The target is the bacterial large ribosomal subunit protein uL22.

Target sequence: MEFTAKQNNIRVSPQKLRLLVDLVRGKNVQKAIDEMHFSTKKLSKTVEKLLKSAVNNASQSRGVNLDNLYVKRAFVGKGPTMKRFMTRARGGASNILKRSSHITVILDEKQ

Starting nanobody, numbered sequentially along its chain: QVQLQESGGGLVQAGGSLRLSCAASGSIIRVEIWGWYRQAPGKLRELVAAIDSDGNPGYADSVKGRFTISRDNAKNTVYLQMNSLKAEDTAVYYCNAIAELDGDDNSYWGQGTQVTVSS

Predicted starting complex, target first:
Amino acid sequence: MEFTAKQNNIRVSPQKLRLLVDLVRGKNVQKAIDEMHFSTKKLSKTVEKLLKSAVNNASQSRGVNLDNLYVKRAFVGKGPTMKRFMTRARGGASNILKRSSHITVILDEKQ
Amino acid sequence: QVQLQESGGGLVQAGGSLRLSCAASGSIIRVEIWGWYRQAPGKLRELVAAIDSDGNPGYADSVKGRFTISRDNAKNTVYLQMNSLKAEDTAVYYCNAIAELDGDDNSYWGQGTQVTVSS
């Protein structure tokens, strides 16, 4: 039985978030949570909270052994990109892009 | 233009060790996150190890305790020390650099270096 958690509009670029997701994919979920000290505390905290949310979803089901949960799938989608204008010399303007991401984690129980 | 160059691959017997290096050149001044990936024939590329700007490492379970990632920021270089090598470690190893350019994160990849572990 799969247990899903999602978070949209994380103010982190997809490339950076995908590396962190690659690191946790396939791991026992409690081990992944315990080892979540990679990158900045803010990024690690975001992924940690998402994993805990998925574990909480699993805890609502009878007969699930939480110690056997692992990260079956994890993937990152591109979220909205916000444009921020900055004035250039001589009155021109340039765009600064503020990228965001969507993240999904899916847990399953090892047999 | 940014270029990543891996080195240190080769043929080694099981139980042996290799050290991989990857250096960034070109316009990159600071790499935020280094990664090492590997791909065996017919398999998907997988993350092996990563190291952030503060030196905090992360490892795949299959290599934890045997591989050590490190970085030298002055040389813009990442290393992967591979000990207690097994046949299953045979793959092409790629370095990956995530660096900010013009307010946006960019991902750069090396061409790969072959690691072959014989029994």
């Amino acid at each position: 039985m799969e247990f899903t958690a999602k978070q949209n509009n994380i103010r982190v670029s997809p490339q950076k978030l995908r590396l962190l997701v690659d690191l946790v994919r396939g791991k026992n979920v409690q081990k992944a949570i315990d080892e979540m000290h990679f990158s900045t505390k803010k990024l690690s905290k975001t992924v940690e909270k998402l994993l805990k949310s998925a574990v909480n979803n699993a805890s609502q089901s009878r007969g699930v052994n939480l110690d056997n949960l692992y990260v079956k799938r994890a993937f990152v989608g591109k979220g909205p990109t916000m444009k921020r204008f900055m004035t250039r010399a001589r009155g021109g303007a340039s765009n600064i892009l503020k990228r965001s991401s969507h993240i999904t984690v899916i847990l399953d129980e090892k047999q | 233009q940014v270029q990543l160059q891996e080195s240190g691959g080769g043929l080694v017997q099981a139980g042996g060790s290799l050290r991989l290096s990857c250096a960034a050149s070109g316009s990159i001044i600071r790499v935020e996150i280094w990664g090492w990936y590997r791909q065996a024939p017919g398999k998907l590329r997988e993350l092996v190890a990563a190291i952030d700007s503060d030196g905090n490492p992360g490892y795949a379970d299959s290599v934890k305790g045997r591989f050590t990632i490190s970085r030298d920021n002055a040389k813009n270089t990442v290393y992967l020390q591979m000990n207690s090598l097994k046949a299953e470690d045979t793959a092409v190893y790629y370095c990956n650099a995530i660096a900010e350019l013009d307010g946006d994160d960019n991902s750069y990849w090396g061409q790969g270096t072959q690691v072959t572990v014989s029994s």

The structures and outcomes described here are computed by a structural model and have not been verified by measurement.

Is the Asn56→Trp/Asp105→Ser variant predicted to bind better than the reference, the best design so far and for now the starting nanobody?

Result: No, it is predicted to be far worse, with no reliable bound structure. In the reference, CDR3's Asp105 hydrogen-bonds to target Ser13 and forms a salt bridge with target Lys16, which neutral serine cannot do. Tryptophan also adds bulk where CDR2's Asn56 only grazes target His37, Phe38 and Ser39. Either edit could be responsible.

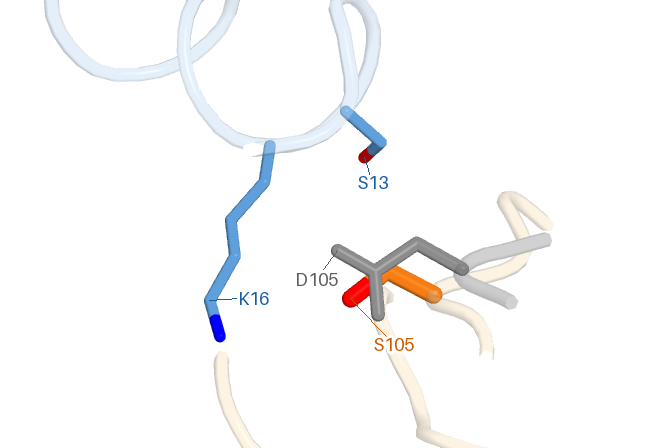
Asp105→Ser beside target Ser13 and Lys16, with the old side chain gray, the new one orange and target residues blue. Throughout, dashed lines are the polar contacts of just the one model drawn; only those that persist from model to model count as bonds in the text.

Does Pro57→Ala improve the modelled fit with the target?

Result: No, predicted binding is about the same, so the reference stands. Proline and alanine at this CDR2 position both just brush target Phe38, which suggests that the interface depends little on the proline ring.

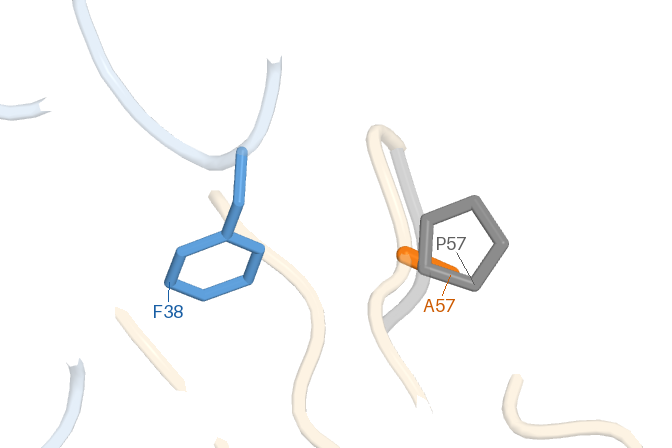
Pro57→Ala near target Phe38.

Is Ile98→Phe expected to make this nanobody a better binder?

Result: No, a far worse one in the model, which cannot place it with confidence. Ile98 in CDR3 rests against Leu19 on a target helix. Phenylalanine is also hydrophobic, but its broad, rigid ring may not fit where the branched isoleucine does.

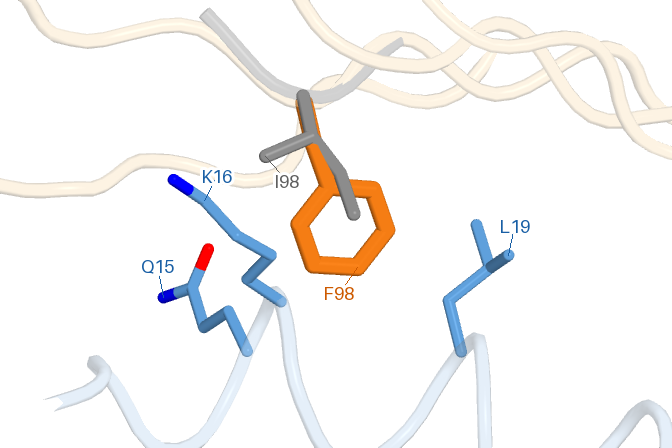
Ile98→Phe laid onto the reference pose, with target Gln15, Lys16 and Leu19.

True or false: relative to the reference, Asn56→Asp is predicted to favor binding.

Result: False; it is predicted to disfavor binding strongly, and no dependable pose emerges. The light contacts of the binder's Asn56 do not explain so large a loss. Aspartate does remove a hydrogen-bond donor and add negative charge near the binder's Asp52 and Asp54, which might unsettle CDR2.

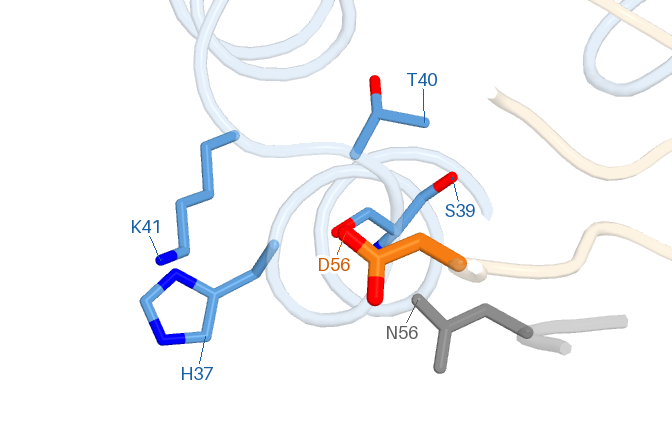
Asn56→Asp with target His37, Ser39, Thr40 and Lys41.

Can the Asn56→Gly/Asp104→Glu variant out-bind the reference in the model?

Result: No, it falls far short, with an uncertain predicted pose. Glycine removes the CDR2 side chain that skims target His37 to Ser39. In CDR3, Asp104 forms a salt bridge with target Arg99, and glutamate keeps the charge but holds it farther out. The cost cannot be assigned to either edit.

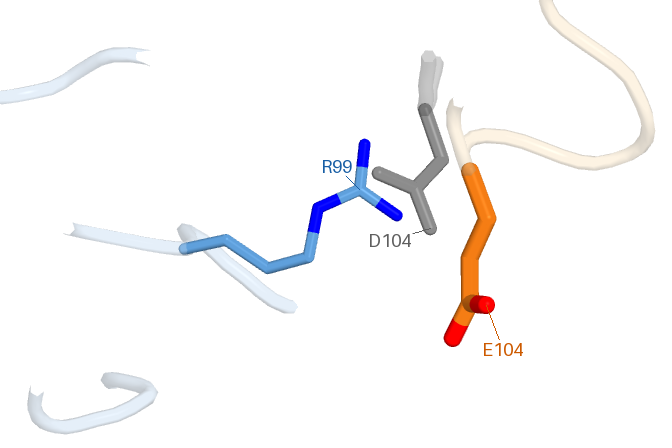
Asp104→Glu beside target Arg99.

Is the Ile33→Leu/Tyr59→Trp variant predicted to be the better binder?

Result: No, it is predicted to be much worse and lacks a convincing pose. Ile33 in CDR1 lies against target Lys16, Leu19 and Phe38, and leucine reshapes that side chain. Tyr59 in CDR2 hydrogen-bonds to target Lys27 through its backbone, which tryptophan could also do, though its larger ring needs room. These contacts do not single out a cause.

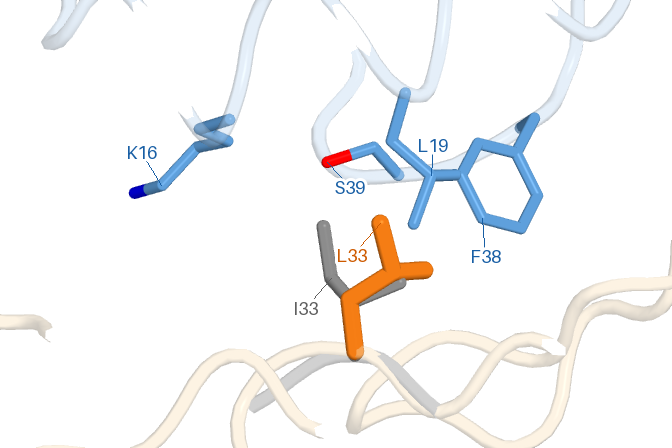
Ile33→Leu laid onto the reference pose, with target Lys16, Leu19, Phe38 and Ser39.

Does Ala50→Tyr/Asp104→Ser improve the computed fit at the interface?

Result: No, predicted binding worsens sharply, and the model settles on no pose. The small Ala50 in CDR2 sits against target Phe38, where tyrosine may be too bulky. Serine at binder position 104 also gives up the charge that pairs with target Arg99. Both are plausible costs.

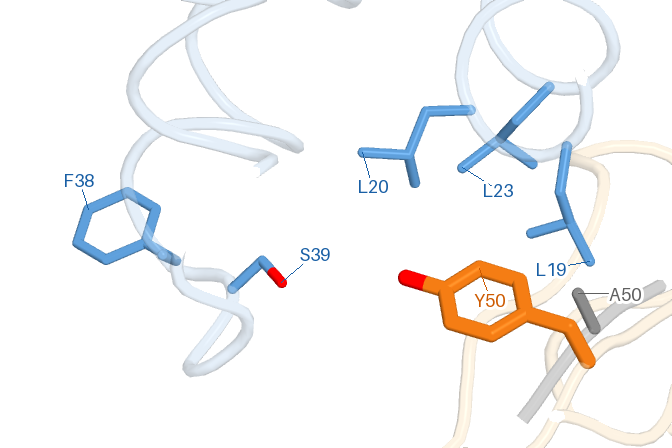
Ala50→Tyr among target Leu19, Leu20, Leu23, Phe38 and Ser39.

Is Asp52→Gly/Ser107→Glu expected to make this a better binder?

Result: Yes, it is predicted to be better, and this variant becomes the reference. Asp52 in CDR2 presses on target Phe38 and Ser39 and hydrogen-bonds to the Ser39 backbone, whereas glycine hardly reaches them. In CDR3, Glu107 still touches target Gln15 but loses the hydrogen bond made by the Ser107 backbone. The binder's Ile98 gains contact with Gln15.

With hydrogen bonds lost, the contacts explain the gain poorly. Removing a charge from beside the target's hydrophobic Phe38 may help, but neither edit is tested alone.

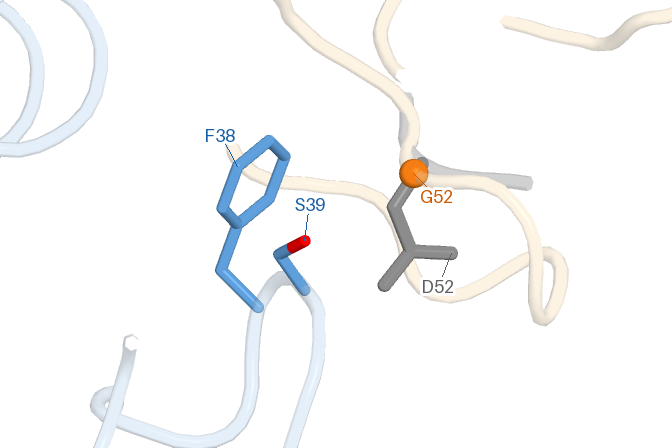
Asp52→Gly beside target Phe38 and Ser39.

True or false: relative to the new reference, Ile33→Leu/Asn56→Gly is predicted to favor binding.

Result: False; predicted binding is essentially unaffected, and neither edit is kept. The binder's Leu33 retains contact with target Lys16 and Phe38 but not Leu19. Its Asn56, which in this reference leans on Phe38 and hydrogen-bonds to the target's His37 backbone, loses both interactions as glycine. Framework Tyr37 gains packing against target Asp22.

Gains and losses may cancel. Both edits appeared earlier in much poorer variants, so their effects seem to depend on the residues around them.

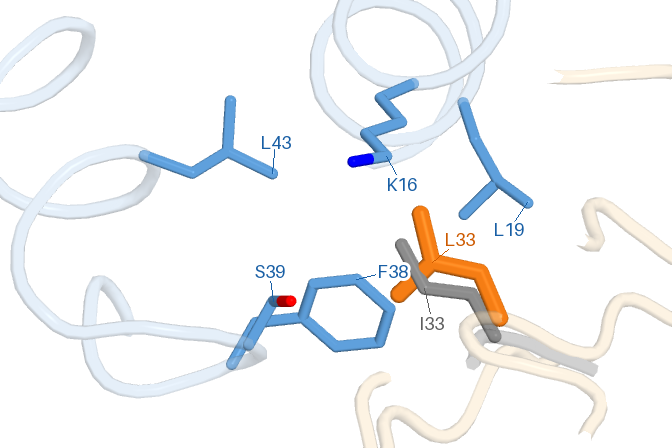
Ile33→Leu with target Lys16, Leu19, Phe38, Ser39 and Leu43.

Can the Ile98→Ser variant out-bind the reference in the model?

Result: No, it is predicted to fall well behind, without a trustworthy pose. The binder's Ile98 now covers target Gln15, Lys16 and Leu19, and a small polar serine probably leaves that surface unfilled. Together with the phenylalanine variant, this suggests a need for a medium-sized aliphatic side chain.

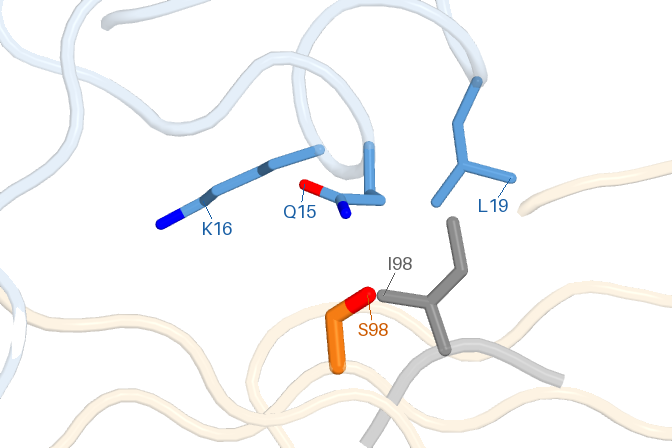
Ile98→Ser facing target Gln15, Lys16 and Leu19.

Is the Gly52→Ser/Asp54→Glu variant predicted to be the better binder?

Result: Yes, it is predicted to be better and takes over as the reference. The old CDR2 residues scarcely meet target Phe38 and Ser39. Now Ser52 nestles against Phe38 and hydrogen-bonds to its backbone, while the longer Glu54 hydrogen-bonds to target Ser39 and Thr40, including the Thr40 backbone. The binder's Asn56 adds a bond to the Phe38 backbone. This network along the end of a target helix and the following loop probably accounts for the pair's gain.

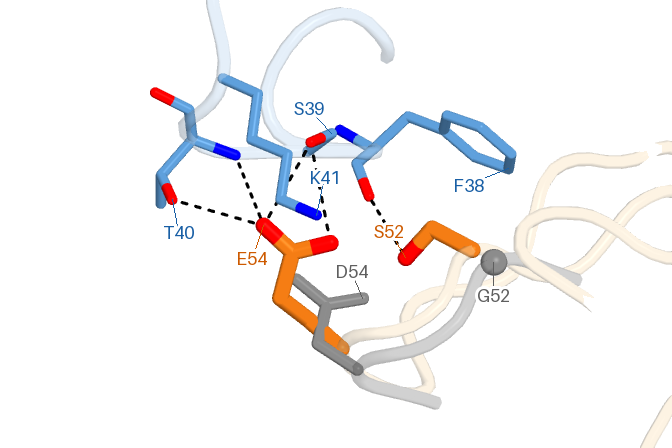
Gly52→Ser/Asp54→Glu with target Phe38, Ser39, Thr40 and Lys41.

Does Ala50→Lys/Ser53→Gly improve the modelled complementarity?

Result: No, predicted binding worsens greatly, and the complex becomes uncertain. The binder's Ala50 is tucked against target Leu19 and Phe38, an unpromising place for a long, charged lysine. Its Ser53 only grazes target Lys41, but glycine could loosen CDR2. Crowding at position 50 would fit the tyrosine variant too, though both come with a second edit.

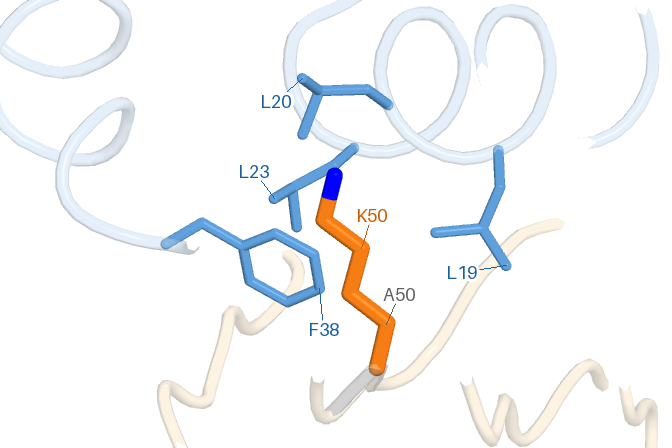
Ala50→Lys laid onto the reference pose, with target Leu19, Leu20, Leu23 and Phe38.

Is Ser52→Asp/Glu54→Asp expected to make this a better binder?

Result: No, it is predicted to be worse. Back as aspartate, binder residue 52 bonds to the backbone of target Ser39 instead of Phe38, and the shorter Asp54 holds no lasting contact. The binder's Asn56 loses its bonds to the target's His37 and Phe38 backbone, and its Ile33 slips off target Lys16. Dismantling the CDR2 network is the likely cost.

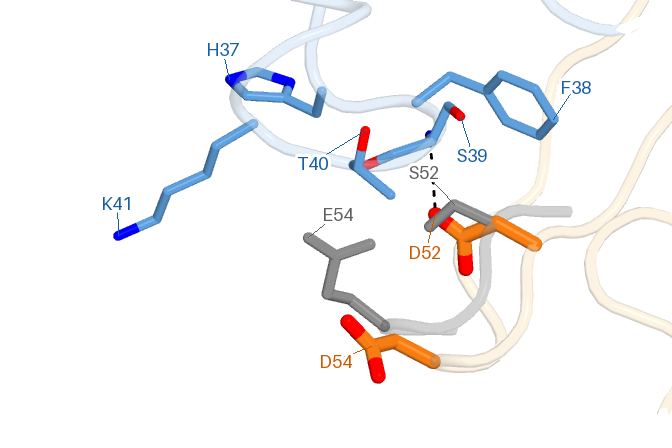
Ser52→Asp/Glu54→Asp with target His37, Phe38, Ser39, Thr40 and Lys41.

True or false: relative to the reference, Ser52→Asp/Asp104→Glu is predicted to favor binding.

Result: False; the model expects it to disfavor binding. The binder's Glu104 keeps the salt bridge with target Arg99 but no longer touches target Leu97, while its Asp61 picks up contact with target Lys31. In CDR2, Asp52 makes no stable contact, and the unedited Glu54 loses its bonds to target Ser39 and the Thr40 backbone. Repulsion between these two nearby carboxylates may be involved, although the edit at 104 could contribute.

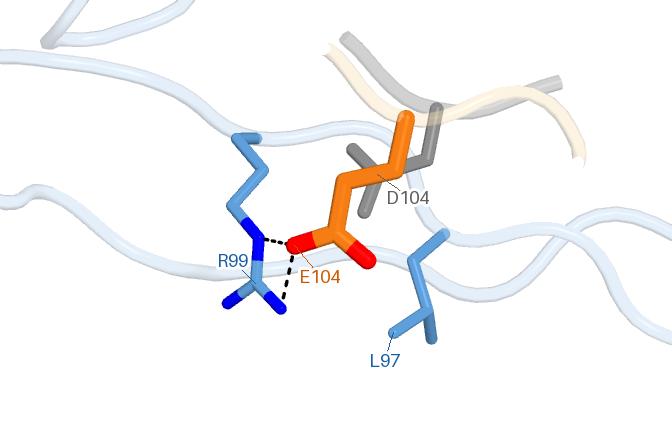
Asp104→Glu beside target Leu97 and Arg99.

Can the Ser52→Asp/Gly58→Phe variant out-bind the reference in the model?

Result: No, it is predicted to trail by a wide margin, with no credible pose. Aspartate again replaces the serine that bonds to the target's Phe38 backbone. Gly58 in CDR2 lightly touches target Leu23 and Phe38, and although phenylalanine suits such neighbors chemically, it may lack space. The other Ser52→Asp variants lose less, hinting that the ring adds a penalty.

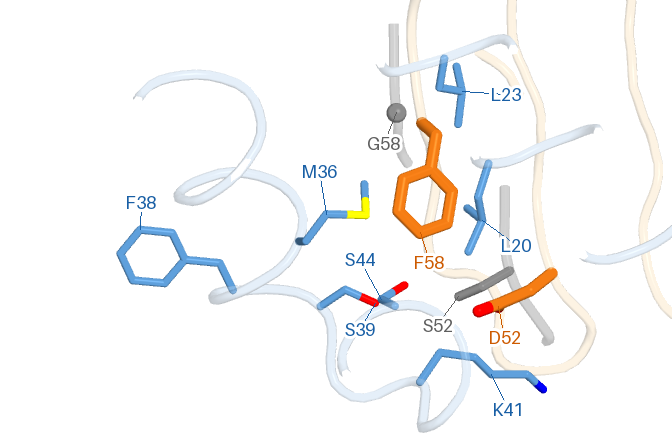
Ser52→Asp/Gly58→Phe with target Leu20, Leu23, Met36, Phe38, Ser39, Lys41 and Ser44.

Is the Ala99→Gly/Gly103→Asp variant predicted to be the better binder?

Result: No, it is predicted to be far worse and cannot be placed reliably. The binder's Ala99 has no persistent target contact, and its Gly103 only skims Ile96 and Leu97 on a target strand, so lost contacts explain little. Removing one glycine and introducing another may change the shape CDR3 prefers.

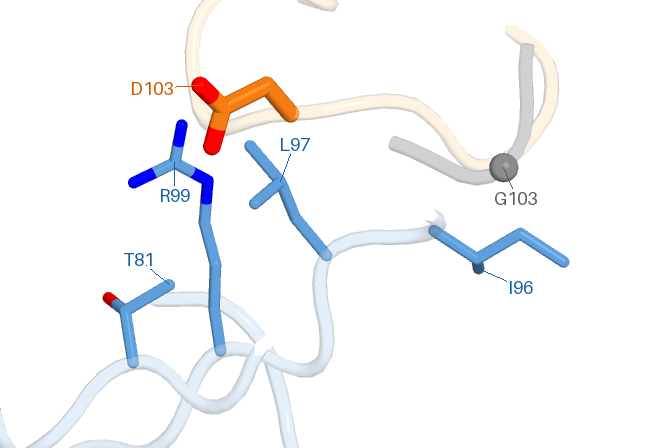
Gly103→Asp laid onto the reference pose, with target Thr81, Ile96, Leu97 and Arg99.

Does Ile33→Leu improve the computed fit with the target?

Result: Yes, predicted binding improves, and the edit is kept. The binder's Leu33 stays against target Lys16 but leaves Leu19, while its Gly103 gains a backbone-to-backbone hydrogen bond with target Leu97. The benefit may be indirect, with leucine's different branching letting CDR3 settle against the target strand. Since the earlier leucine variants carry other edits and use other references, the gain is shown only in this setting.

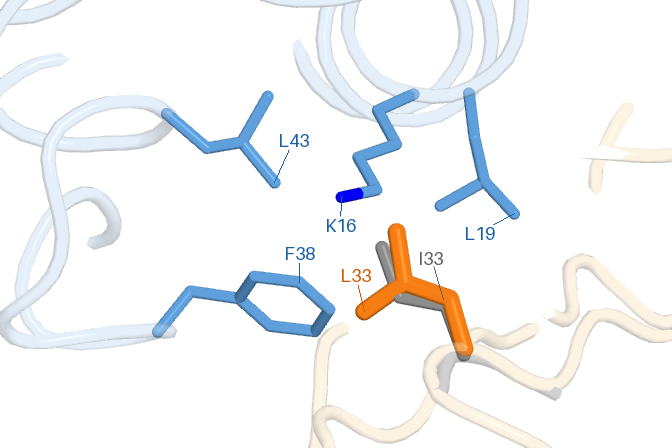
Ile33→Leu with target Lys16, Leu19, Phe38 and Leu43.

The best design overall carries Ile33→Leu/Asp52→Ser/Asp54→Glu/Ser107→Glu. It has a confidently modelled interface and is predicted to bind far better than the starting nanobody.

Final sequence: QVQLQESGGGLVQAGGSLRLSCAASGSIIRVELWGWYRQAPGKLRELVAAISSEGNPGYADSVKGRFTISRDNAKNTVYLQMNSLKAEDTAVYYCNAIAELDGDDNEYWGQGTQVTVSS

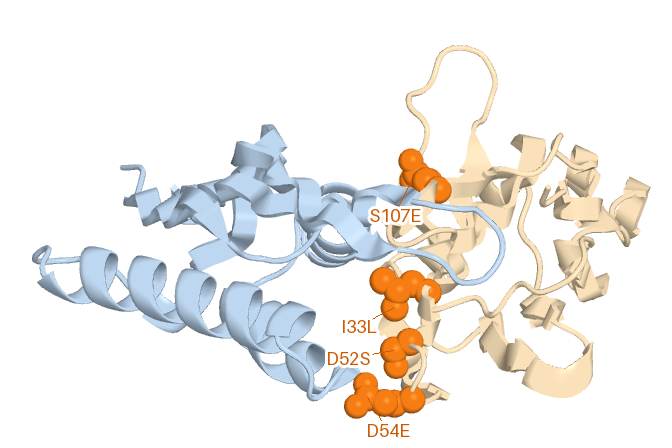
The whole final complex, with the target pale blue, the binder pale orange and side chains that differ from the start as orange spheres.

Against uL22, the predictions favor modest aliphatic side chains over the helical surface: the binder's Ile98 on target Gln15, Lys16 and Leu19, Leu33 on Lys16, Ala50 on Leu19 and Phe38, and Leu47 on Asp22 and Leu23. Along target His37 to Thr40, they favor hydrogen bonding from a small neutral Ser52, a longer Glu54 and the amide of Asn56.

The favored design also pairs charges, with binder Glu32 and Asp105 meeting target Lys16, Asp104 meeting Arg99, and Lys64 meeting Glu35. Binder Tyr37 hydrogen-bonds to target Asp22, and the backbones of Tyr59 and Gly103 bond to target Lys27 and Leu97. Several of these binder residues are never varied, so their roles rest on the modelled structure alone.

The clearest edits to avoid are phenylalanine or serine at binder position 98 and aspartate at 56. On the evidence of paired edits, the predictions also argue against aspartate at 52 or 103, bulky residues at 50 or 58, and removing the negative charge at 104 or 105.